Our starting design is an antibody Fv set against a chorismate mutase from the Terrabacteria group. Every structure and binding effect we will look at comes from computation, and none has been measured.

The target sequence: MGVRAVRGATTVEADTVEAIDKNVQELVSAMLERNSIHKDQLISILFTATPDLHAMFPAAAARALGLGDVPLMCAQELSIDGAVALCVRVMMHIEDDRARGEFHHVYLRGAVGLRDDLPD

The starting design: VH: QVQLQQSGPRLVRPSQTLSLTCAISGDSIDKFLSYNSWIRQSPSRGLEWLGRTYLLSKWYNEYAVSVKSRITVNPDTSRNQFTLQLNSVTPEDTALYYCARNGVSTPGAAFYYWGQGTLVTVSS VL: QSALTQPASVSGSPGQSITISCTGTSSDKGIRYRRTWYQQHPDKAPKVLLYYGKKASSGVSSRFSGSKSGNTASLTISGLQAEDQADYHCSSVDNNGDIVFGGGTKLTVL

In silico complex, binder last:
Amino acid sequence: MGVRAVRGATTVEADTVEAIDKNVQELVSAMLERNSIHKDQLISILFTATPDLHAMFPAAAARALGLGDVPLMCAQELSIDGAVALCVRVMMHIEDDRARGEFHHVYLRGAVGLRDDLPD
Amino acid sequence: QVQLQQSGPRLVRPSQTLSLTCAISGDSIDKFLSYNSWIRQSPSRGLEWLGRTYLLSKWYNEYAVSVKSRITVNPDTSRNQFTLQLNSVTPEDTALYYCARNGVSTPGAAFYYWGQGTLVTVSS
Amino acid sequence: QSALTQPASVSGSPGQSITISCTGTSSDKGIRYRRTWYQQHPDKAPKVLLYYGKKASSGVSSRFSGSKSGNTASLTISGLQAEDQADYHCSSVDNNGDIVFGGGTKLTVL
């Protein structure tokens, strides 16, 4: 078993608790499901949110999915002109022995364009 | 093999509620990241996604902006089905209505399974 | 008016390759997302062909391929066959999170 990483992103419709909670739960669930990750493999989950999001910590969505035992941290995303707005990014670190290229990085909703440099 | 079977009335009067049911066989509705959508098709507007319901920590709903004030989509896990209710219909709601579901581990916006379609006419 | 623009019709002869375009409008930046493509024969429900550049299943012929450049996605059908005569729809997700479809393209095999 070594340390591996899976990344993802999504957007929300509005800066509200309901939208952030729902869409981040969707993203975290998809990252786990599409990569066949059991929660016991999770080392940590890092969340970033763009500066236009204030309504809740994205990490609370992971707690709603039962991942509260996992170390979770939120940070503000870089404020870059032209960057995708209302966006939450996720980095998962896991214990796994798959090769780097075997993981499916997950980009949902308005974040789908962030994959232009990755295989489909 | 997954199949979607639609039922519901084909004629609805203006101002009433359009109600349709989609029964699922060969799979369970009660699964994570399984998206259950309603889509309609008309000559003037083509295909239109109306809304969906799906399961995460609980059941969530998403509705198209154009209909969100009038629409409800509900799961019924005991009957392995989901429903559409569209309130206050007008003749512009006349369309061929489909239910649709995503595939295993695929995007929720990719409709792999479709019902047979129900032509609903809104007319006095 | 649809947020995705497709040509109303295209035609080709058996054995030829044809391309159907699907272009987002400049005013709807949500159309930057990749496309999903559907085939619809008369009186049938749509059938998913491609999602985000991938075949939806192994049952989808390798004659169908997709590409994207900027706001424009393209479906290419090589080795055109009579059974390819159908309507073709593209879809994407807009800035509201709504799933949206193009107006559809009728393909005639000559």

Binder residues carry H: or L: for the heavy or light chain, numbered sequentially along each, and target residues have no prefix.

The heavy chain lies along a target helix. From CDR-H1, H:L33 rests on S29, A30 and E33, and H:Y35 hydrogen-bonds to E26. CDR-H2 gathers around K22, Q25 and E26, while the framework residue H:E62 forms salt bridges with K22 and R109. The light chain meets the target's loops, with L:Y33 against R109 and G110, and L:R34 touching V112 and pairing with D120.

## H:Y60F

We begin in CDR-H2 with H:Y60F, which ranks far lower than its parent, meaning the best design so far. The tyrosine leans on K22 and hydrogen-bonds to Q25. Phenylalanine keeps the ring but lacks the hydroxyl, and the mutant cannot be placed reliably on the target. That suggests the bond to Q25 matters.

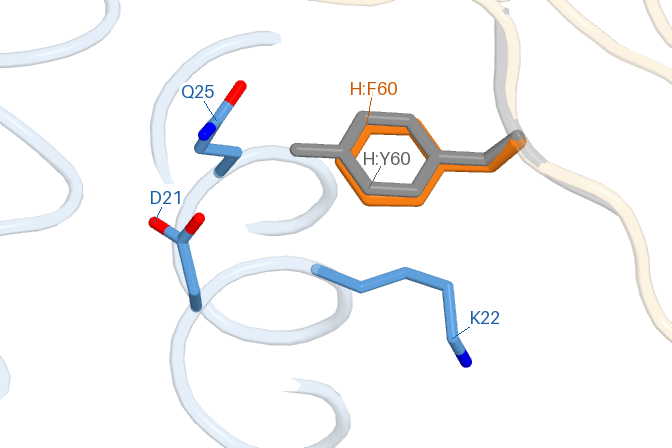
H:Y60F is overlaid on the parent's pose, with the old side chain gray, the new one orange, and target residues D21, K22 and Q25 blue. Throughout, dashed lines are the polar contacts of just the one model drawn; the discussion ignores those that don't recur across predictions.

## H:L56S

In the same loop, H:L56S is predicted to bind much more weakly. Leucine lies against Q25 and E26, whose side chains offer carbon surface beneath their polar tips. Small, polar serine probably cannot replace that nonpolar cover, and no convincing pose emerges.

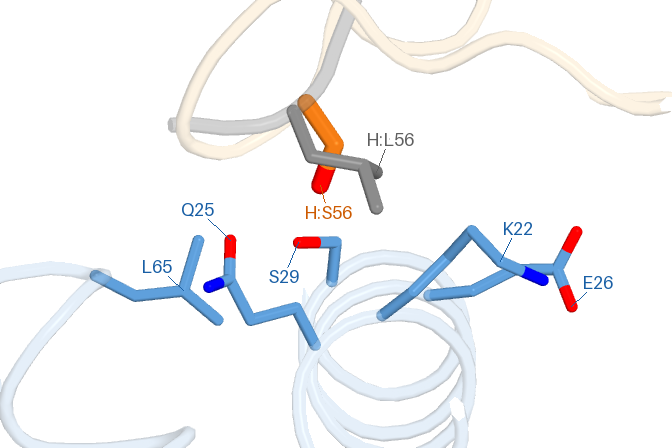
H:L56S is superimposed on the parent's pose beside K22, Q25, E26, S29 and L65.

## H:Y35R

Over in CDR-H1, H:Y35R comes out far behind in the prediction. The tyrosine hydrogen-bonds to E26, so you might expect arginine to make a salt bridge there. Yet the mutant's placement is uncertain. Apparently an opposite charge cannot stand in for the shape and reach of tyrosine.

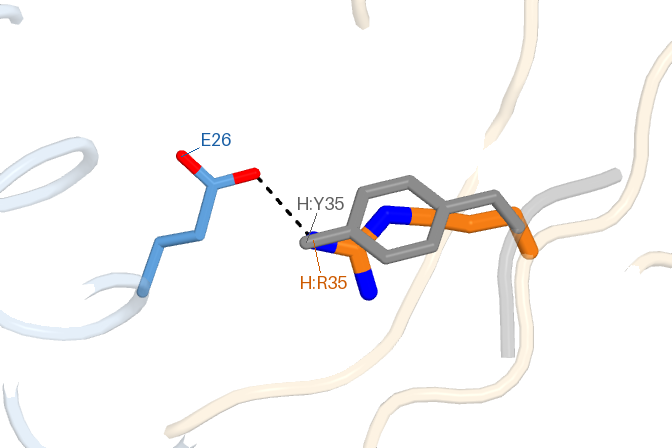
H:Y35R is shown with E26 of the target.

## H:L33Y

H:L33Y, also in CDR-H1, is predicted to be harmful. The parent's leucine fits against S29, A30 and E33, whereas the mutant has no dependable pose. This stretch of helix may prefer a compact aliphatic group to a long, flat ring.

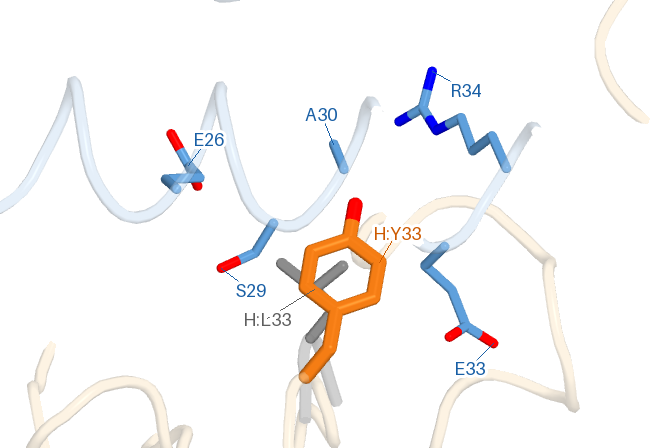
H:L33Y appears beside E26, S29, A30, E33 and R34 of the target.

## H:S57Y

Back in CDR-H2, H:S57Y ranks far lower. Serine hydrogen-bonds to Q25 through both its backbone and its side chain. Tyrosine also has a hydroxyl, but holds it much farther out, which probably breaks that close arrangement. With no trustworthy pose, we cannot see what the ring does instead.

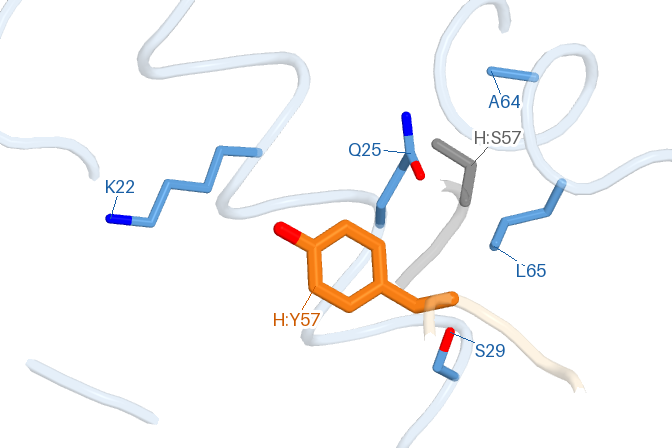
H:S57Y is drawn with K22, Q25, S29, A64 and L65.

## H:L33F

With H:L33F, the design is predicted to bind much more weakly. Leucine's seat on S29, A30 and E33 gives way to an uncertain placement. Since both rings lose, tyrosine's hydroxyl is unlikely to be the problem, and shape is the better suspect.

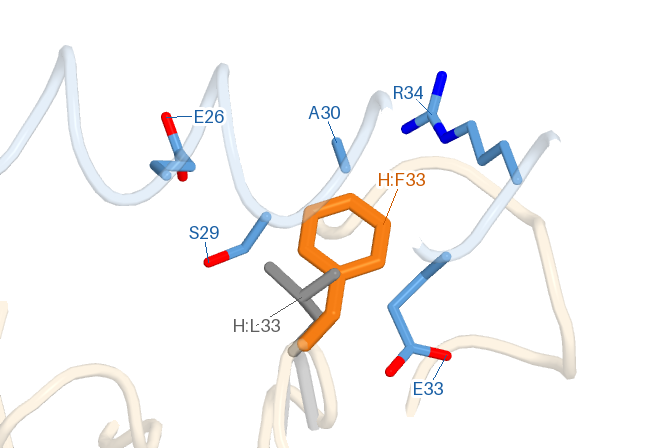
H:L33F is seen against target residues E26, S29, A30, E33 and R34.

## H:L33K

Lysine at the same position, H:L33K, falls far behind in the prediction. It could in principle pair with E33, but no reliable complex appears. Taken together, these substitutions suggest that leucine's branched, nonpolar shape is what suits the site.

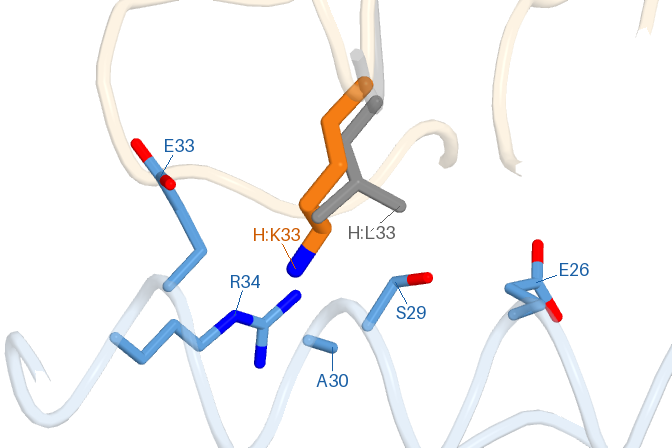
H:L33K is laid over the parent's pose near E26, S29, A30, E33 and R34 of the target.

## H:F32I

One position earlier in CDR-H1, H:F32I ranks far higher and becomes the parent. The phenylalanine has no consistent contact with the target, while isoleucine settles against S29 and E33, next to H:L33. Elsewhere, H:Y60 gains a hydrogen bond to D21. The smaller, branched side chain may let the heavy chain sit better along the whole helix.

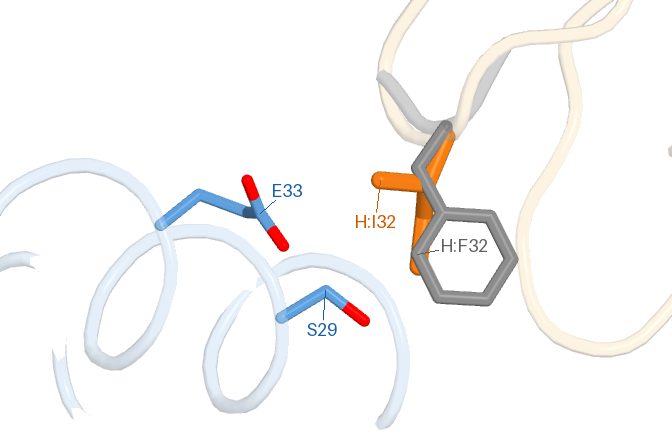
H:F32I is shown with S29 and E33.

## H:A109E

Now to CDR-H3, where H:A109E is predicted to be helpful, so we carry it forward with H:F32I. Neither alanine nor glutamate touches the target steadily. The mutant even loses hydrogen bonds, from H:Y54 to R109 and from L:R34 to the backbone of P119. The contacts do not explain this gain.

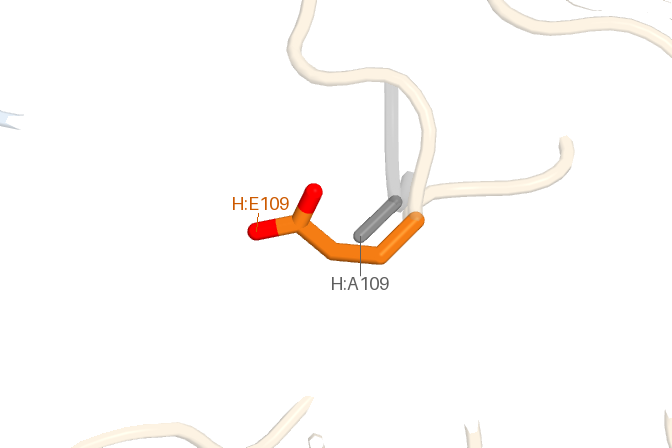
H:A109E is shown with no target residue near enough to draw.

## H:S57F

On this new parent, H:S57F is predicted to be very harmful. Phenylalanine cannot reproduce the hydrogen bond from serine's side chain to Q25, and the binding pose becomes doubtful. As with tyrosine, the likely cost is losing a small polar group close to the CDR-H2 backbone.

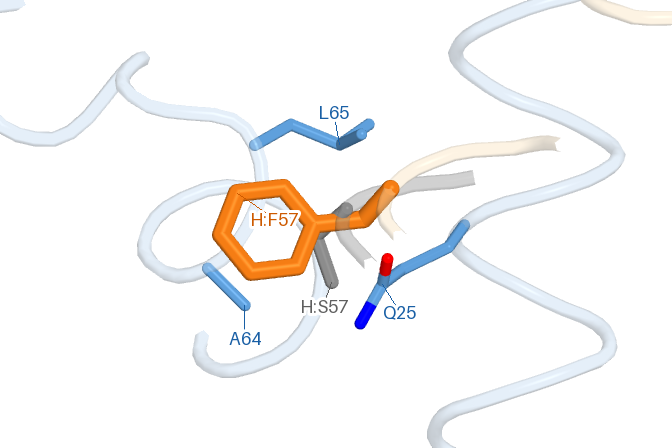
H:S57F appears with Q25, A64 and L65.

## L:R34L

Turning to CDR-L1, L:R34L ranks about level with the parent and is not kept. In the current parent this arginine only leans on V112, without the salt bridge to D120 that it makes in the starting design. Leucine has no lasting contact at all, so that touch on V112 seems to contribute little.

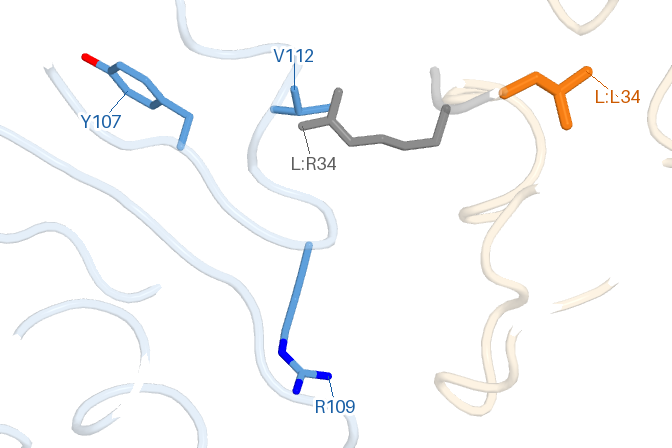
L:R34L is drawn beside Y107, R109 and V112.

## H:S57G

H:S57G comes out far behind in the prediction. Glycine removes the hydroxyl that bonds to Q25 and may loosen the backbone that also bonds there, and the mutant finds no well-defined pose. Bulk alone therefore cannot explain this position. What glycine and the rings seem to share is the loss of serine's precise hydrogen bonding.

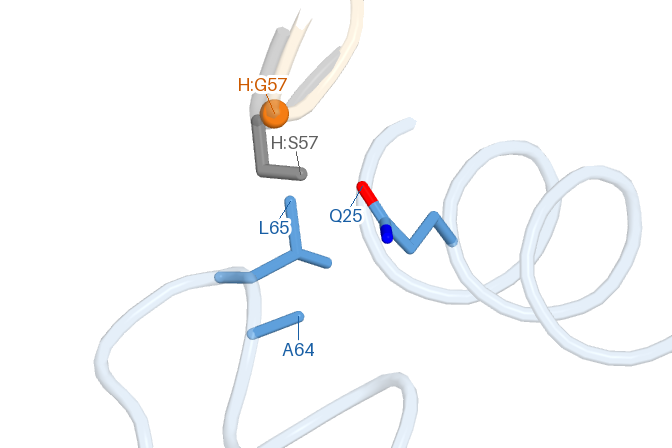
H:S57G is shown near Q25, A64 and L65.

## H:G103S

In CDR-H3, H:G103S is predicted to be harmless but no real help, and the parent stays. Neither residue engages the target consistently. Elsewhere, H:P107 comes to rest on the target's R34, while H:L33 loses a contact with E26. These shifts may cancel, or may simply be minor.

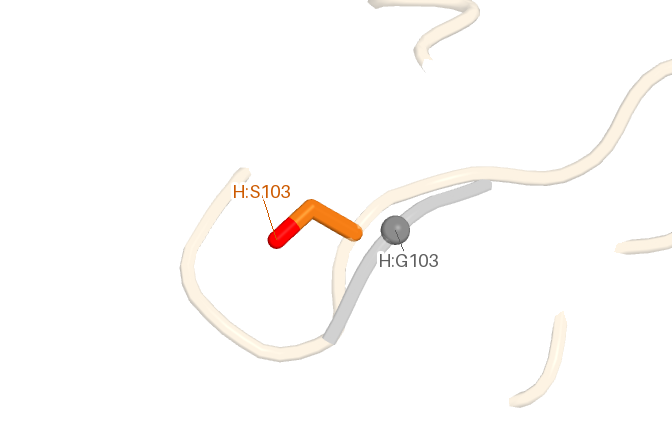
H:G103S appears with no target residue within drawing range.

## H:L56K

The CDR-H2 mutant H:L56K ranks far lower. In the parent, leucine nestles among K22, Q25 and E26, but with lysine the complex cannot be modelled with confidence. A positive charge beside K22 may be unwelcome. Since serine also loses here, though, the simpler inference is that the site needs leucine's nonpolar bulk.

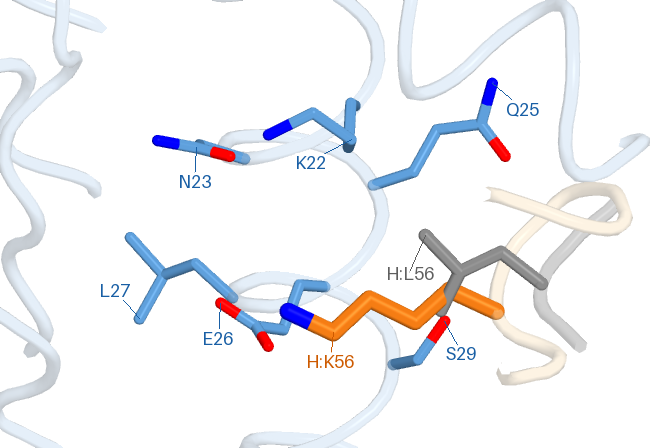
H:L56K is overlaid on the parent's pose with K22, N23, Q25, E26, L27 and S29.

## H:P107N

With H:P107N in CDR-H3, the design is predicted to bind more tightly, and we keep the mutation. Proline only grazes the target's R34. Asparagine hydrogen-bonds to that arginine and also lies against L108. Its amide offers polar groups that proline lacks, which plausibly explains the gain, although a freer backbone could also contribute.

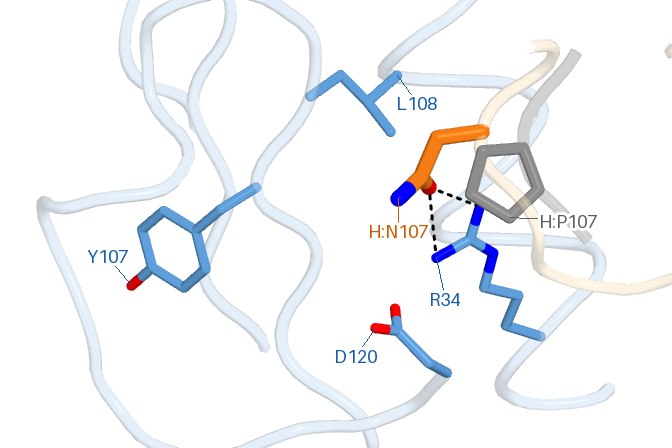
H:P107N is shown with target residues R34, Y107, L108 and D120.

## What this target wants

The best design combines H:F32I/H:A109E/H:P107N. It ranks far higher than the start, and its interface is predicted with confidence.

Its sequence: VH: QVQLQQSGPRLVRPSQTLSLTCAISGDSIDKILSYNSWIRQSPSRGLEWLGRTYLLSKWYNEYAVSVKSRITVNPDTSRNQFTLQLNSVTPEDTALYYCARNGVSTNGEAFYYWGQGTLVTVSS VL: QSALTQPASVSGSPGQSITISCTGTSSDKGIRYRRTWYQQHPDKAPKVLLYYGKKASSGVSSRFSGSKSGNTASLTISGLQAEDQADYHCSSVDNNGDIVFGGGTKLTVL

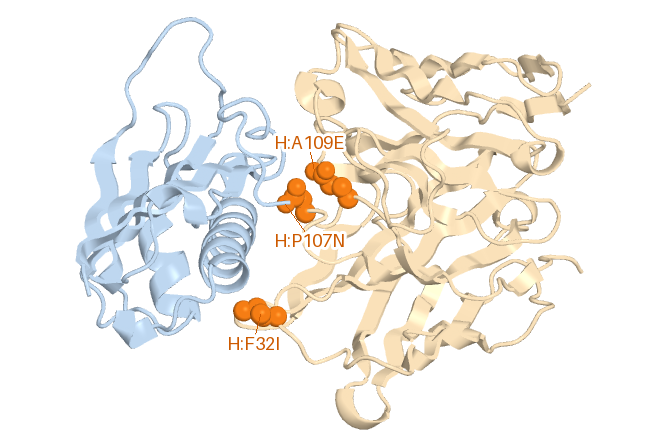
The whole final complex is shown with the target pale blue, the binder pale orange, and the side chains changed from the start as orange spheres.

The predictions favor a binder that fits closely along the helix from D21 to R34. That means branched aliphatic side chains at H:I32 and H:L33, against S29 and E33, and leucine at H:L56, across K22, Q25 and E26. Around them, they favor well-placed hydroxyls: H:Y35 for E26, H:S57 for Q25, and H:Y60 for D21 and Q25.

In CDR-H3, they prefer a hydrogen-bonding partner for the target's R34, supplied by H:N107, and glutamate at H:E109 for reasons the contacts leave open. They tolerate L:R34L and H:G103S.

What they disfavor is a ring or lysine replacing H:L33, serine or lysine replacing H:L56, and the loss or displacement of those hydroxyls. Although this helix displays glutamates, the positive side chains tried near them all rank far lower, so the predictions favor preserving shape and hydrogen bonds over simply adding an opposite charge.